# Designing a nanobody against an HNH endonuclease

The target is an HNH endonuclease from Paenibacillus, possibly just one domain of it.

Target sequence: MDPSEDRCECCGRSGVETTIHHLTPKEYGGVKLPTALLCIPCHRHIHHLFTNKQLIDLELTTISALQLNPAMQSFIRWIRKTPPGTIPKSRKSRNVRRRR

Starting nanobody: QVQLVEYGGGSVQAGGYLRLSCVASGSISSIINTGWYRQAPGKERELVASISNGGDTFYADSVKGRFTISRDNAKNTVYLQMNSLKPEDTAVYYCAALSYLRGYRVYWGQGTQVTVSS

In silico complex, binder last:
């Protein structure tokens, strides 16, 4: 599998750059446990929604639990509708959210 | 506790169709999302389609336009209509349901084999 042409295991988009996500956070014993390859937006959004402790407490330690989680599904539907070059990172929108 | 049972798997020629059913029982009022996954030999299990309790659907790119997920609330059943089947659709298909009572939990069926021959 070519990492530069990988498929995001969360949103299912192909041709995206992926990063490694430890499904069980390493601080909770996840070093030897499964990982997932996620596009940068999906990986970032997981950590926006959930702390490492919440991932454990809410049993969000498998890709299927993340994929079927309502908050993640809303994001997945959104990111899949936003083709490259349309809007994905309006600096004004992102900066406003960060400052709040 | 949620139990899921898959029906409708089998063998079919390329270009054919199959309809899978996933019947849920137990604490089914807590289910908020149901999906179909598939796993071919030597490959990772992948999400094929899902439908939320509000009716929102998701499809993997590889099945868009060929597969349709639907739900019959009266029968507590989620269907996957698979049309224009290809040999690469050959896999064990699993029903999965996300339940929300205290945190989230995914329940799985035992799987049903789908074989598409060329």
């Amino acid at each position: 599998m070519d990492p530069s042409e990988d498929r995001c295991e969360c949103c299912g988009r192909s041709g995206v750059e992926t990063t490694i996500h430890h499904l069980t956070p390493k601080e909770y014993g996840g070093v030897k446990l499964p990982t997932a390859l996620l596009c940068i937006p999906c990986h970032r959004h997981i950590h926006h929604l959930f702390t490492n402790k919440q991932l454990i407490d809410l049993e969000l330690t498998t890709i299927s639990a993340l994929q079927l989680n309502p908050a993640m599904q809303s994001f997945i539907r959104w990111i899949r509708k936003t083709p490259p070059g349309t809007i994905p990172k309006s600096r004004k929108s992102r900066n406003v959210r960060r400052r709040r | 506790q949620v139990q899921l049972v898959e029906y409708g798997g089998g063998s079919v020629q390329a270009g054919g169709y199959l309809r899978l059913s996933c019947v849920a029982s137990g604490s089914i009022s807590s289910i908020i999302n149901t999906g179909w996954y598939r796993q071919a030999p030597g490959k990772e299990r992948e999400l094929v389609a899902s439908i939320s309790n509000g009716g929102d659907t998701f499809y993997a790119d590889s099945v868009k336009g060929r597969f349709t997920i639907s739900r019959d609330n009266a029968k507590n059943t989620v269907y996957l209509q698979m049309n224009s089947l290809k040999p690469e659709d050959t896999a064990v298909y699993y029903c999965a349901a996300l339940s929300y009572l205290r945190g989230y939990r995914v329940y799985w069926g035992q799987g049903t084999q789908v074989t598409v021959s060329s």

The site is mostly helical, running from target D57 to R80, with E59, L60 and N69 in loops. Numbering is sequential along each chain, not by an antibody scheme. All structures and outcomes here are computed predictions about the interface, not measurements.

Each round edits the parent sequence, the best design so far. Replacements are always in the binder, and the residues they touch are the target's.

## The CDR loops and the target's helices

Round 1. Binder D56 packs against R77 and forms a salt bridge with it, while G103 grazes target L58. Do D to T at position 56 and G to K at position 103 push predicted affinity up or down?

Result: Sharply down, with no reliable pose. Losing the acid beside R77 may be responsible, but the pair cannot be separated.

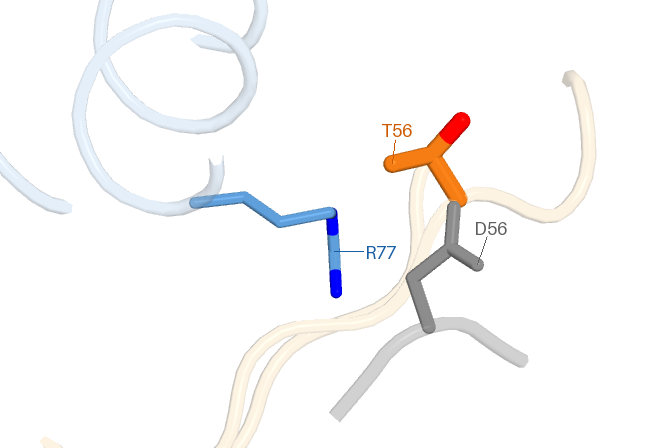
D to T at position 56 beside R77, with the old side chain gray, the new one orange and target residues blue. Each close-up shows one of several predicted models, with close polar atoms joined by dashes; the discussion ignores those that don't recur across predictions.

Round 2. Binder N33 packs against L68 and hydrogen-bonds to its backbone and to Q73; L98 also contacts L68. Is N to Y at position 33, with L to V at position 98, a predicted downgrade?

Result: Yes, a large one, without a dependable pose. Tyrosine may be too big to reproduce asparagine's hydrogen bonds.

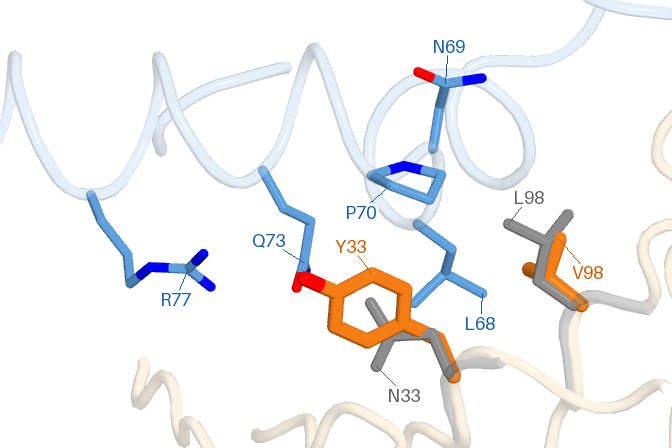
N to Y at position 33 and L to V at position 98 near L68 and Q73, overlaid on the parent pose.

Round 3. Binder I32 rests on P70, and F58 on I76 and R80. Are I to V at position 32 and F to L at position 58 likely to gain or lose affinity?

Result: Likely to gain, and this becomes the parent sequence. Both residues keep their contacts, and leucine adds R77. The backbone of binder T57 gains a hydrogen bond to R77, while N33 loses its bond to Q73. Smaller hydrophobic side chains may let the binder sit closer, though neither is tested alone.

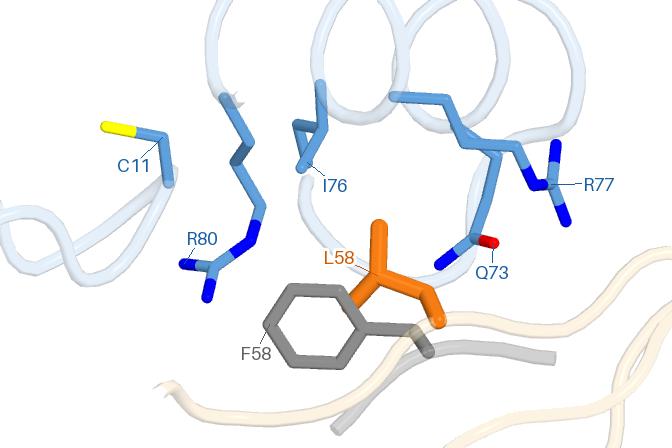
F to L at position 58 among I76, R77 and R80.

Round 4. Binder D56 now only brushes R77. With D to Y at position 56, is modelled binding tighter, looser or the same?

Result: Much looser, with no trustworthy pose. So faint a contact hardly explains this, although a negative charge near arginine could still matter.

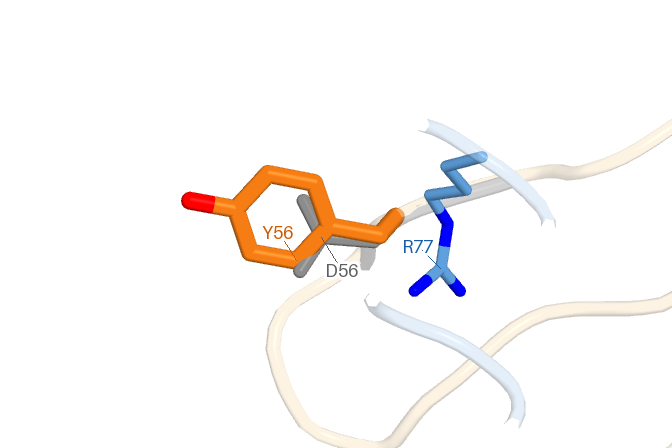
D to Y at position 56 beside R77, overlaid on the parent pose.

## Around target L68 and P70

Round 5. Binder Y59 hydrogen-bonds to R80 through its backbone, and L98 lies against L68. Which way does predicted affinity move with Y to N at position 59 and L to N at position 98?

Result: It stays about level, and the parent sequence stands. Both contacts survive, as makes sense for a backbone bond at 59. Binder Y37 gains packing on L68, while T57 and Y104 lose backbone hydrogen bonds.

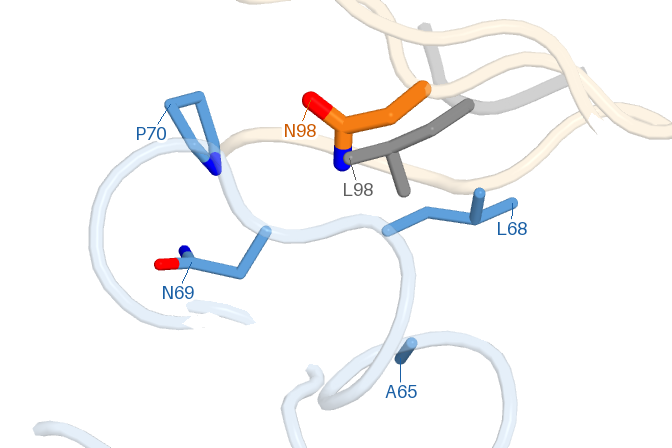
L to N at position 98 near A65 and L68.

Round 6. Binder N33 packs on L68 and bonds to its backbone; G35 barely reaches L68. How does N to W at position 33, with G to T at position 35, stack up against the parent sequence?

Result: Far behind in predicted binding, with no convincing pose. Either larger residue could crowd L68.

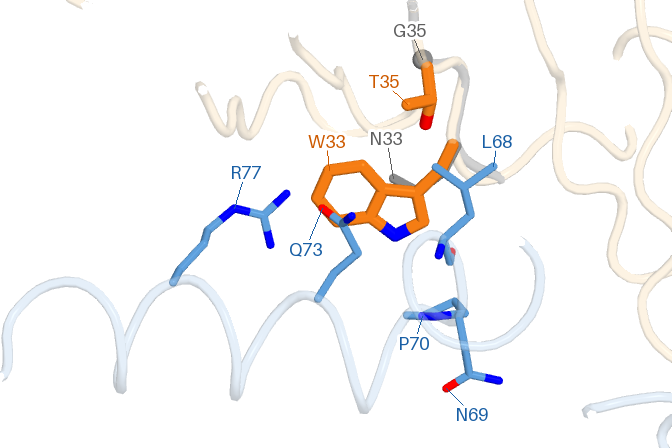
N to W at position 33 and G to T at position 35 near L68 and Q73, overlaid on the parent pose.

Round 7. Binder V32 sits on P70, and A96 grazes L68. Do V to W at position 32 and A to S at position 96 raise or lower computed affinity?

Result: They lower it greatly, leaving the pose uncertain. Tryptophan may not fit against P70, though serine could contribute.

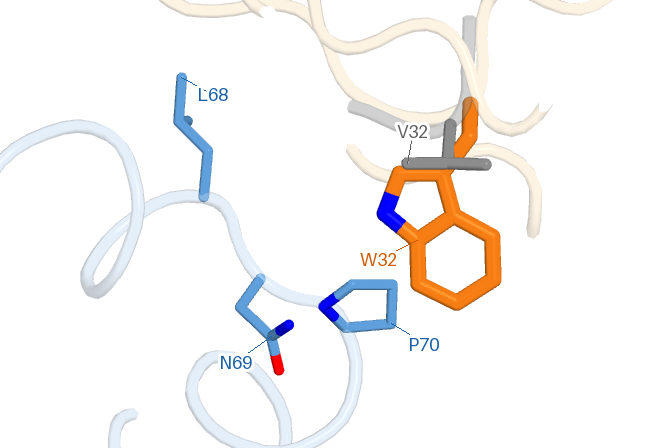
V to W at position 32 near P70, overlaid on the parent pose.

## CDR3 and its neighbours

Round 8. Binder L101 has no lasting target contact, and R105 forms a salt bridge with E59. Should L to G at position 101, with R to S at position 105, count as a predicted downgrade?

Result: No, an upgrade, and it becomes the parent sequence. Neither new residue touches the target consistently, but binder Y104 gains a hydrogen bond to N69. The loop may settle more favorably, offsetting the lost salt bridge.

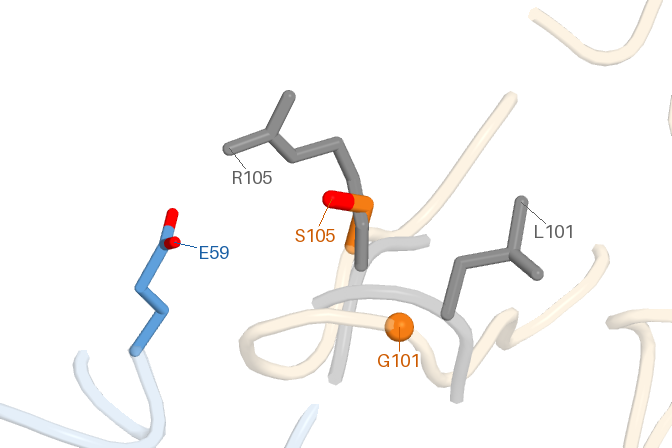
R to S at position 105 and L to G at position 101, with target E59.

Round 9. Binder V32 contacts P70, and V106 contacts S64 and A65. Are V to F at position 32 and V to I at position 106 likely to gain or lose affinity?

Result: Likely to lose heavily; no reliable pose emerges. An aromatic ring at 32 again suggests crowding, but isoleucine may share the blame.

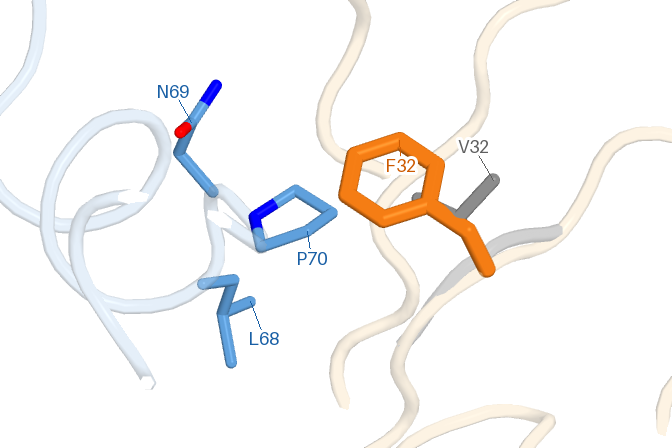
V to F at position 32 near P70, overlaid on the parent pose.

Round 10. Binder L98 packs on A65 and L68. Y104 packs on target L58 and L60, bonds backbone to backbone with that L58, and hydrogen-bonds to N69. Do L to E at position 98 and Y to A at position 104 make predicted binding tighter, looser or the same?

Result: Far looser, with the pose unresolved. Removing the ring while placing a charge beside hydrophobic residues may cost too much.

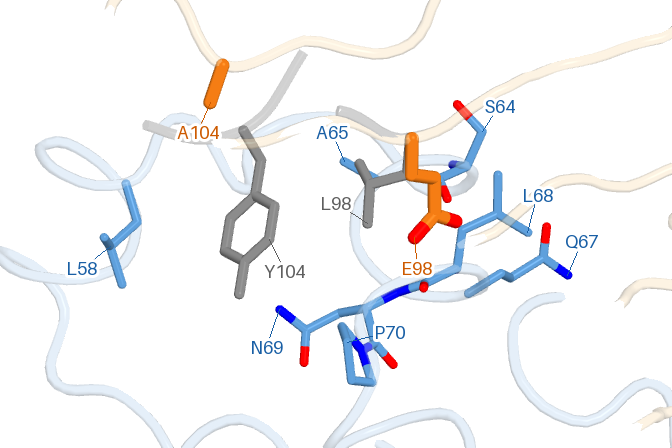
Y to A at position 104 and L to E at position 98 near target L58, L68 and N69, overlaid on the parent pose.

Round 11. From those same contacts, where does predicted affinity go with L to D at position 98 and Y to I at position 104?

Result: Essentially nowhere, so the parent sequence stays. Aspartate still packs on L68, while isoleucine only skims E59. Binder N33 and Y37 add packing on Q73 and L68 respectively, and D56 forms a salt bridge with R77, perhaps compensating. Neither an acid at 98 nor losing the ring therefore explains round 10 by itself.

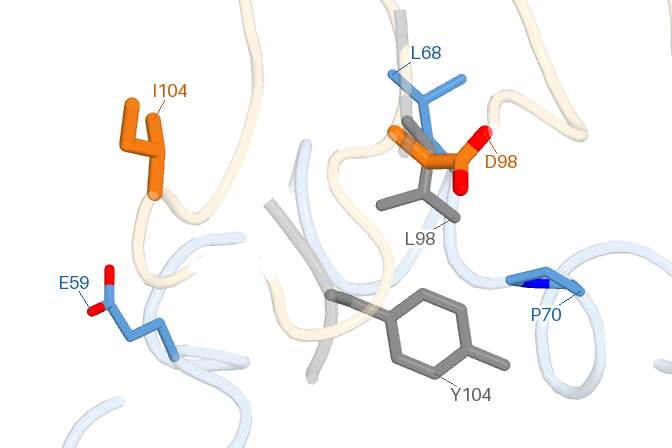
Y to I at position 104 and L to D at position 98 near E59 and L68, with the old binder overlaid on the new pose.

## Along target L68 to R77

Round 12. Binder L58 packs against I76 and R77. How does L to N at position 58 compare with the parent sequence?

Result: Far behind in modelled binding. The binder takes a different pose, with asparagine against A65. A polar amide probably cannot replace leucine's hydrophobic packing.

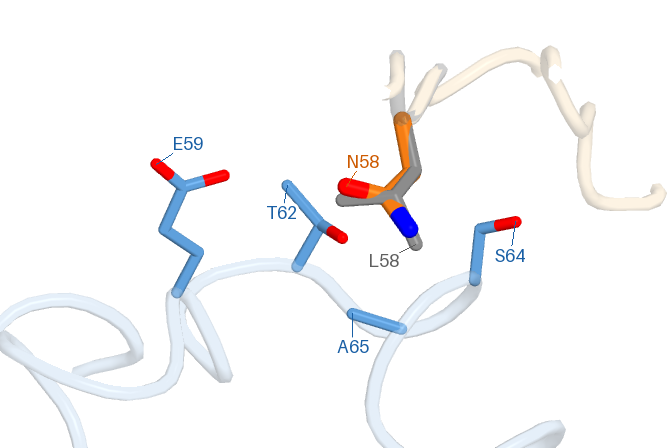
L to N at position 58 near S64 and A65, with the old binder overlaid on the new pose.

Round 13. Binder N33 packs on L68 and hydrogen-bonds to its backbone and to Q73. Does N to D at position 33 send predicted affinity up or down?

Result: Steeply down, with no credible pose. Aspartate matches asparagine's size but is charged and cannot donate a side-chain hydrogen bond, so the amide itself appears important.

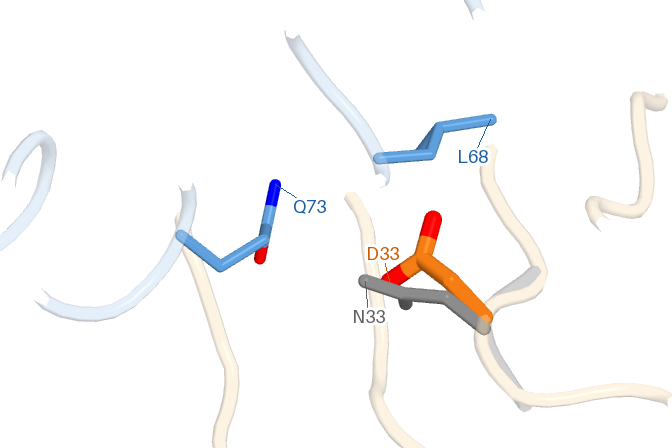
N to D at position 33 beside L68 and Q73, overlaid on the parent pose.

## Near target L58 and R77

Round 14. Binder Y100 grazes target L58, and V106 lies on S64 and A65. Is Y to W at position 100, with V to I at position 106, a predicted downgrade?

Result: Yes, a severe one, lacking a dependable pose. Sharing isoleucine with round 9 hints at limited room at 106, though it is never tested alone.

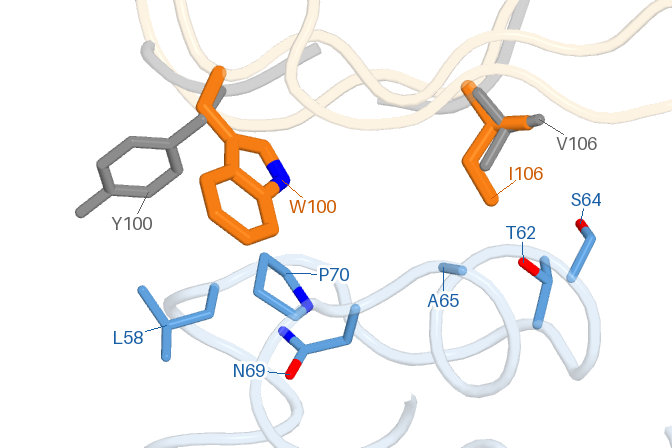
Y to W at position 100 and V to I at position 106 near target L58, S64 and A65, overlaid on the parent pose.

Round 15. Binder G103 lightly touches target D57, L58 and E59. Is G to K at position 103 likely to gain or lose affinity?

Result: Likely to gain, and it becomes the parent sequence. Lysine packs on target L58 and E59 and forms a salt bridge with E59, plausibly suiting this acidic patch. That points to threonine as round 1's problem, although the parent differed.

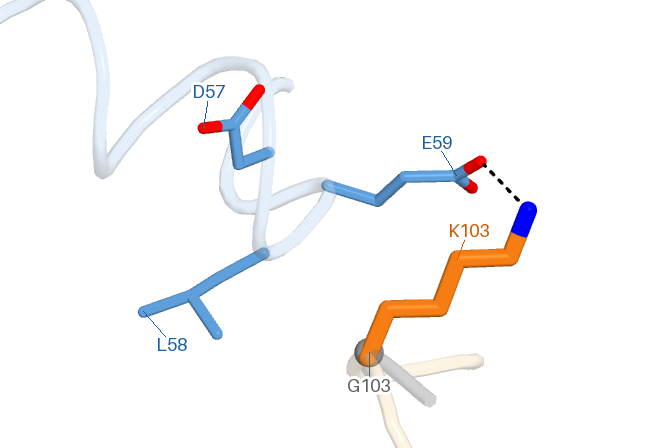
G to K at position 103 beside target D57, L58 and E59.

Round 16. Binder D56 packs against R77. With D to V at position 56, is computed binding tighter, looser or the same?

Result: Much looser. Valine still touches R77, but the pose shifts: binder N33 and Y104 lose hydrogen bonds to Q73 and N69, and K103 leaves target L58. Aspartate's charge may help orient the binder even without a steady salt bridge.

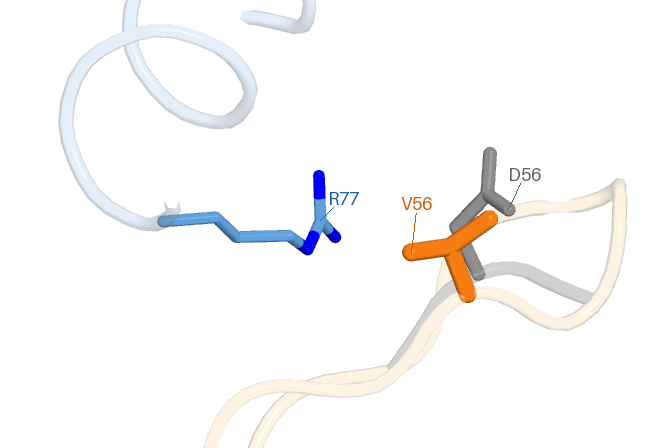
D to V at position 56 beside R77.

Round 17. Binder Y100 just brushes target L58. Which direction does predicted affinity take with Y to K at position 100?

Result: It holds about steady, and the parent sequence is kept. Lysine makes no persistent contact, suggesting this side chain contributes little.

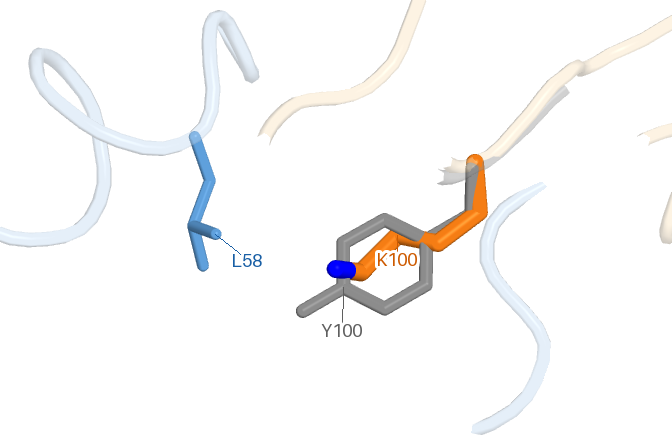
Y to K at position 100 near target L58.

## What this target wants

The best design comes from round 15 and carries binder V32, L58, G101, K103 and S105. It is predicted to bind far better than the start, with a confidently modelled interface.

Final sequence: QVQLVEYGGGSVQAGGYLRLSCVASGSISSIVNTGWYRQAPGKERELVASISNGGDTLYADSVKGRFTISRDNAKNTVYLQMNSLKPEDTAVYYCAALSYGRKYSVYWGQGTQVTVSS

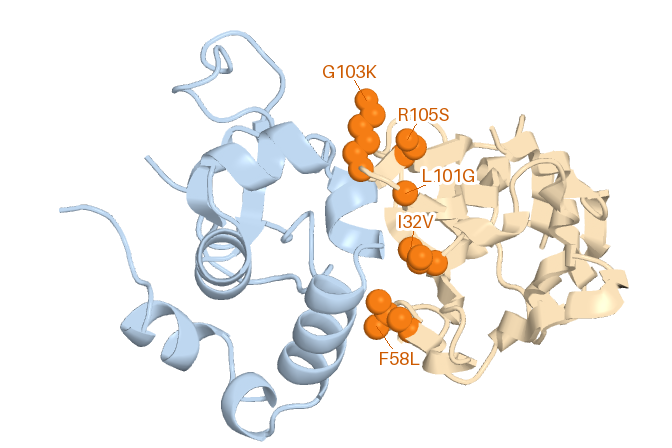
The final complex, with the target pale blue, the binder pale orange and side chains changed from the start as orange spheres.

The predictions favor asparagine at binder position 33 to hydrogen-bond with L68 and Q73, aspartate at 56 beside R77, a hydrophobic leucine at 58 against I76 and R77, and lysine at 103 to pair with E59. They lean toward compact valines at 32 and 106, against P70 and A65.

Binder Y37, L47, S50 and W108 supply further contacts but go untested. Y104 makes several, yet is replaceable in one pairing, and positions 59, 98 and 100 also tolerate some change.

The predictions argue against replacing binder N33 or D56, or putting a polar amide at 58. More tentatively, since these were tried only in pairs, they discourage aromatic rings at 32 and extra bulk at 106.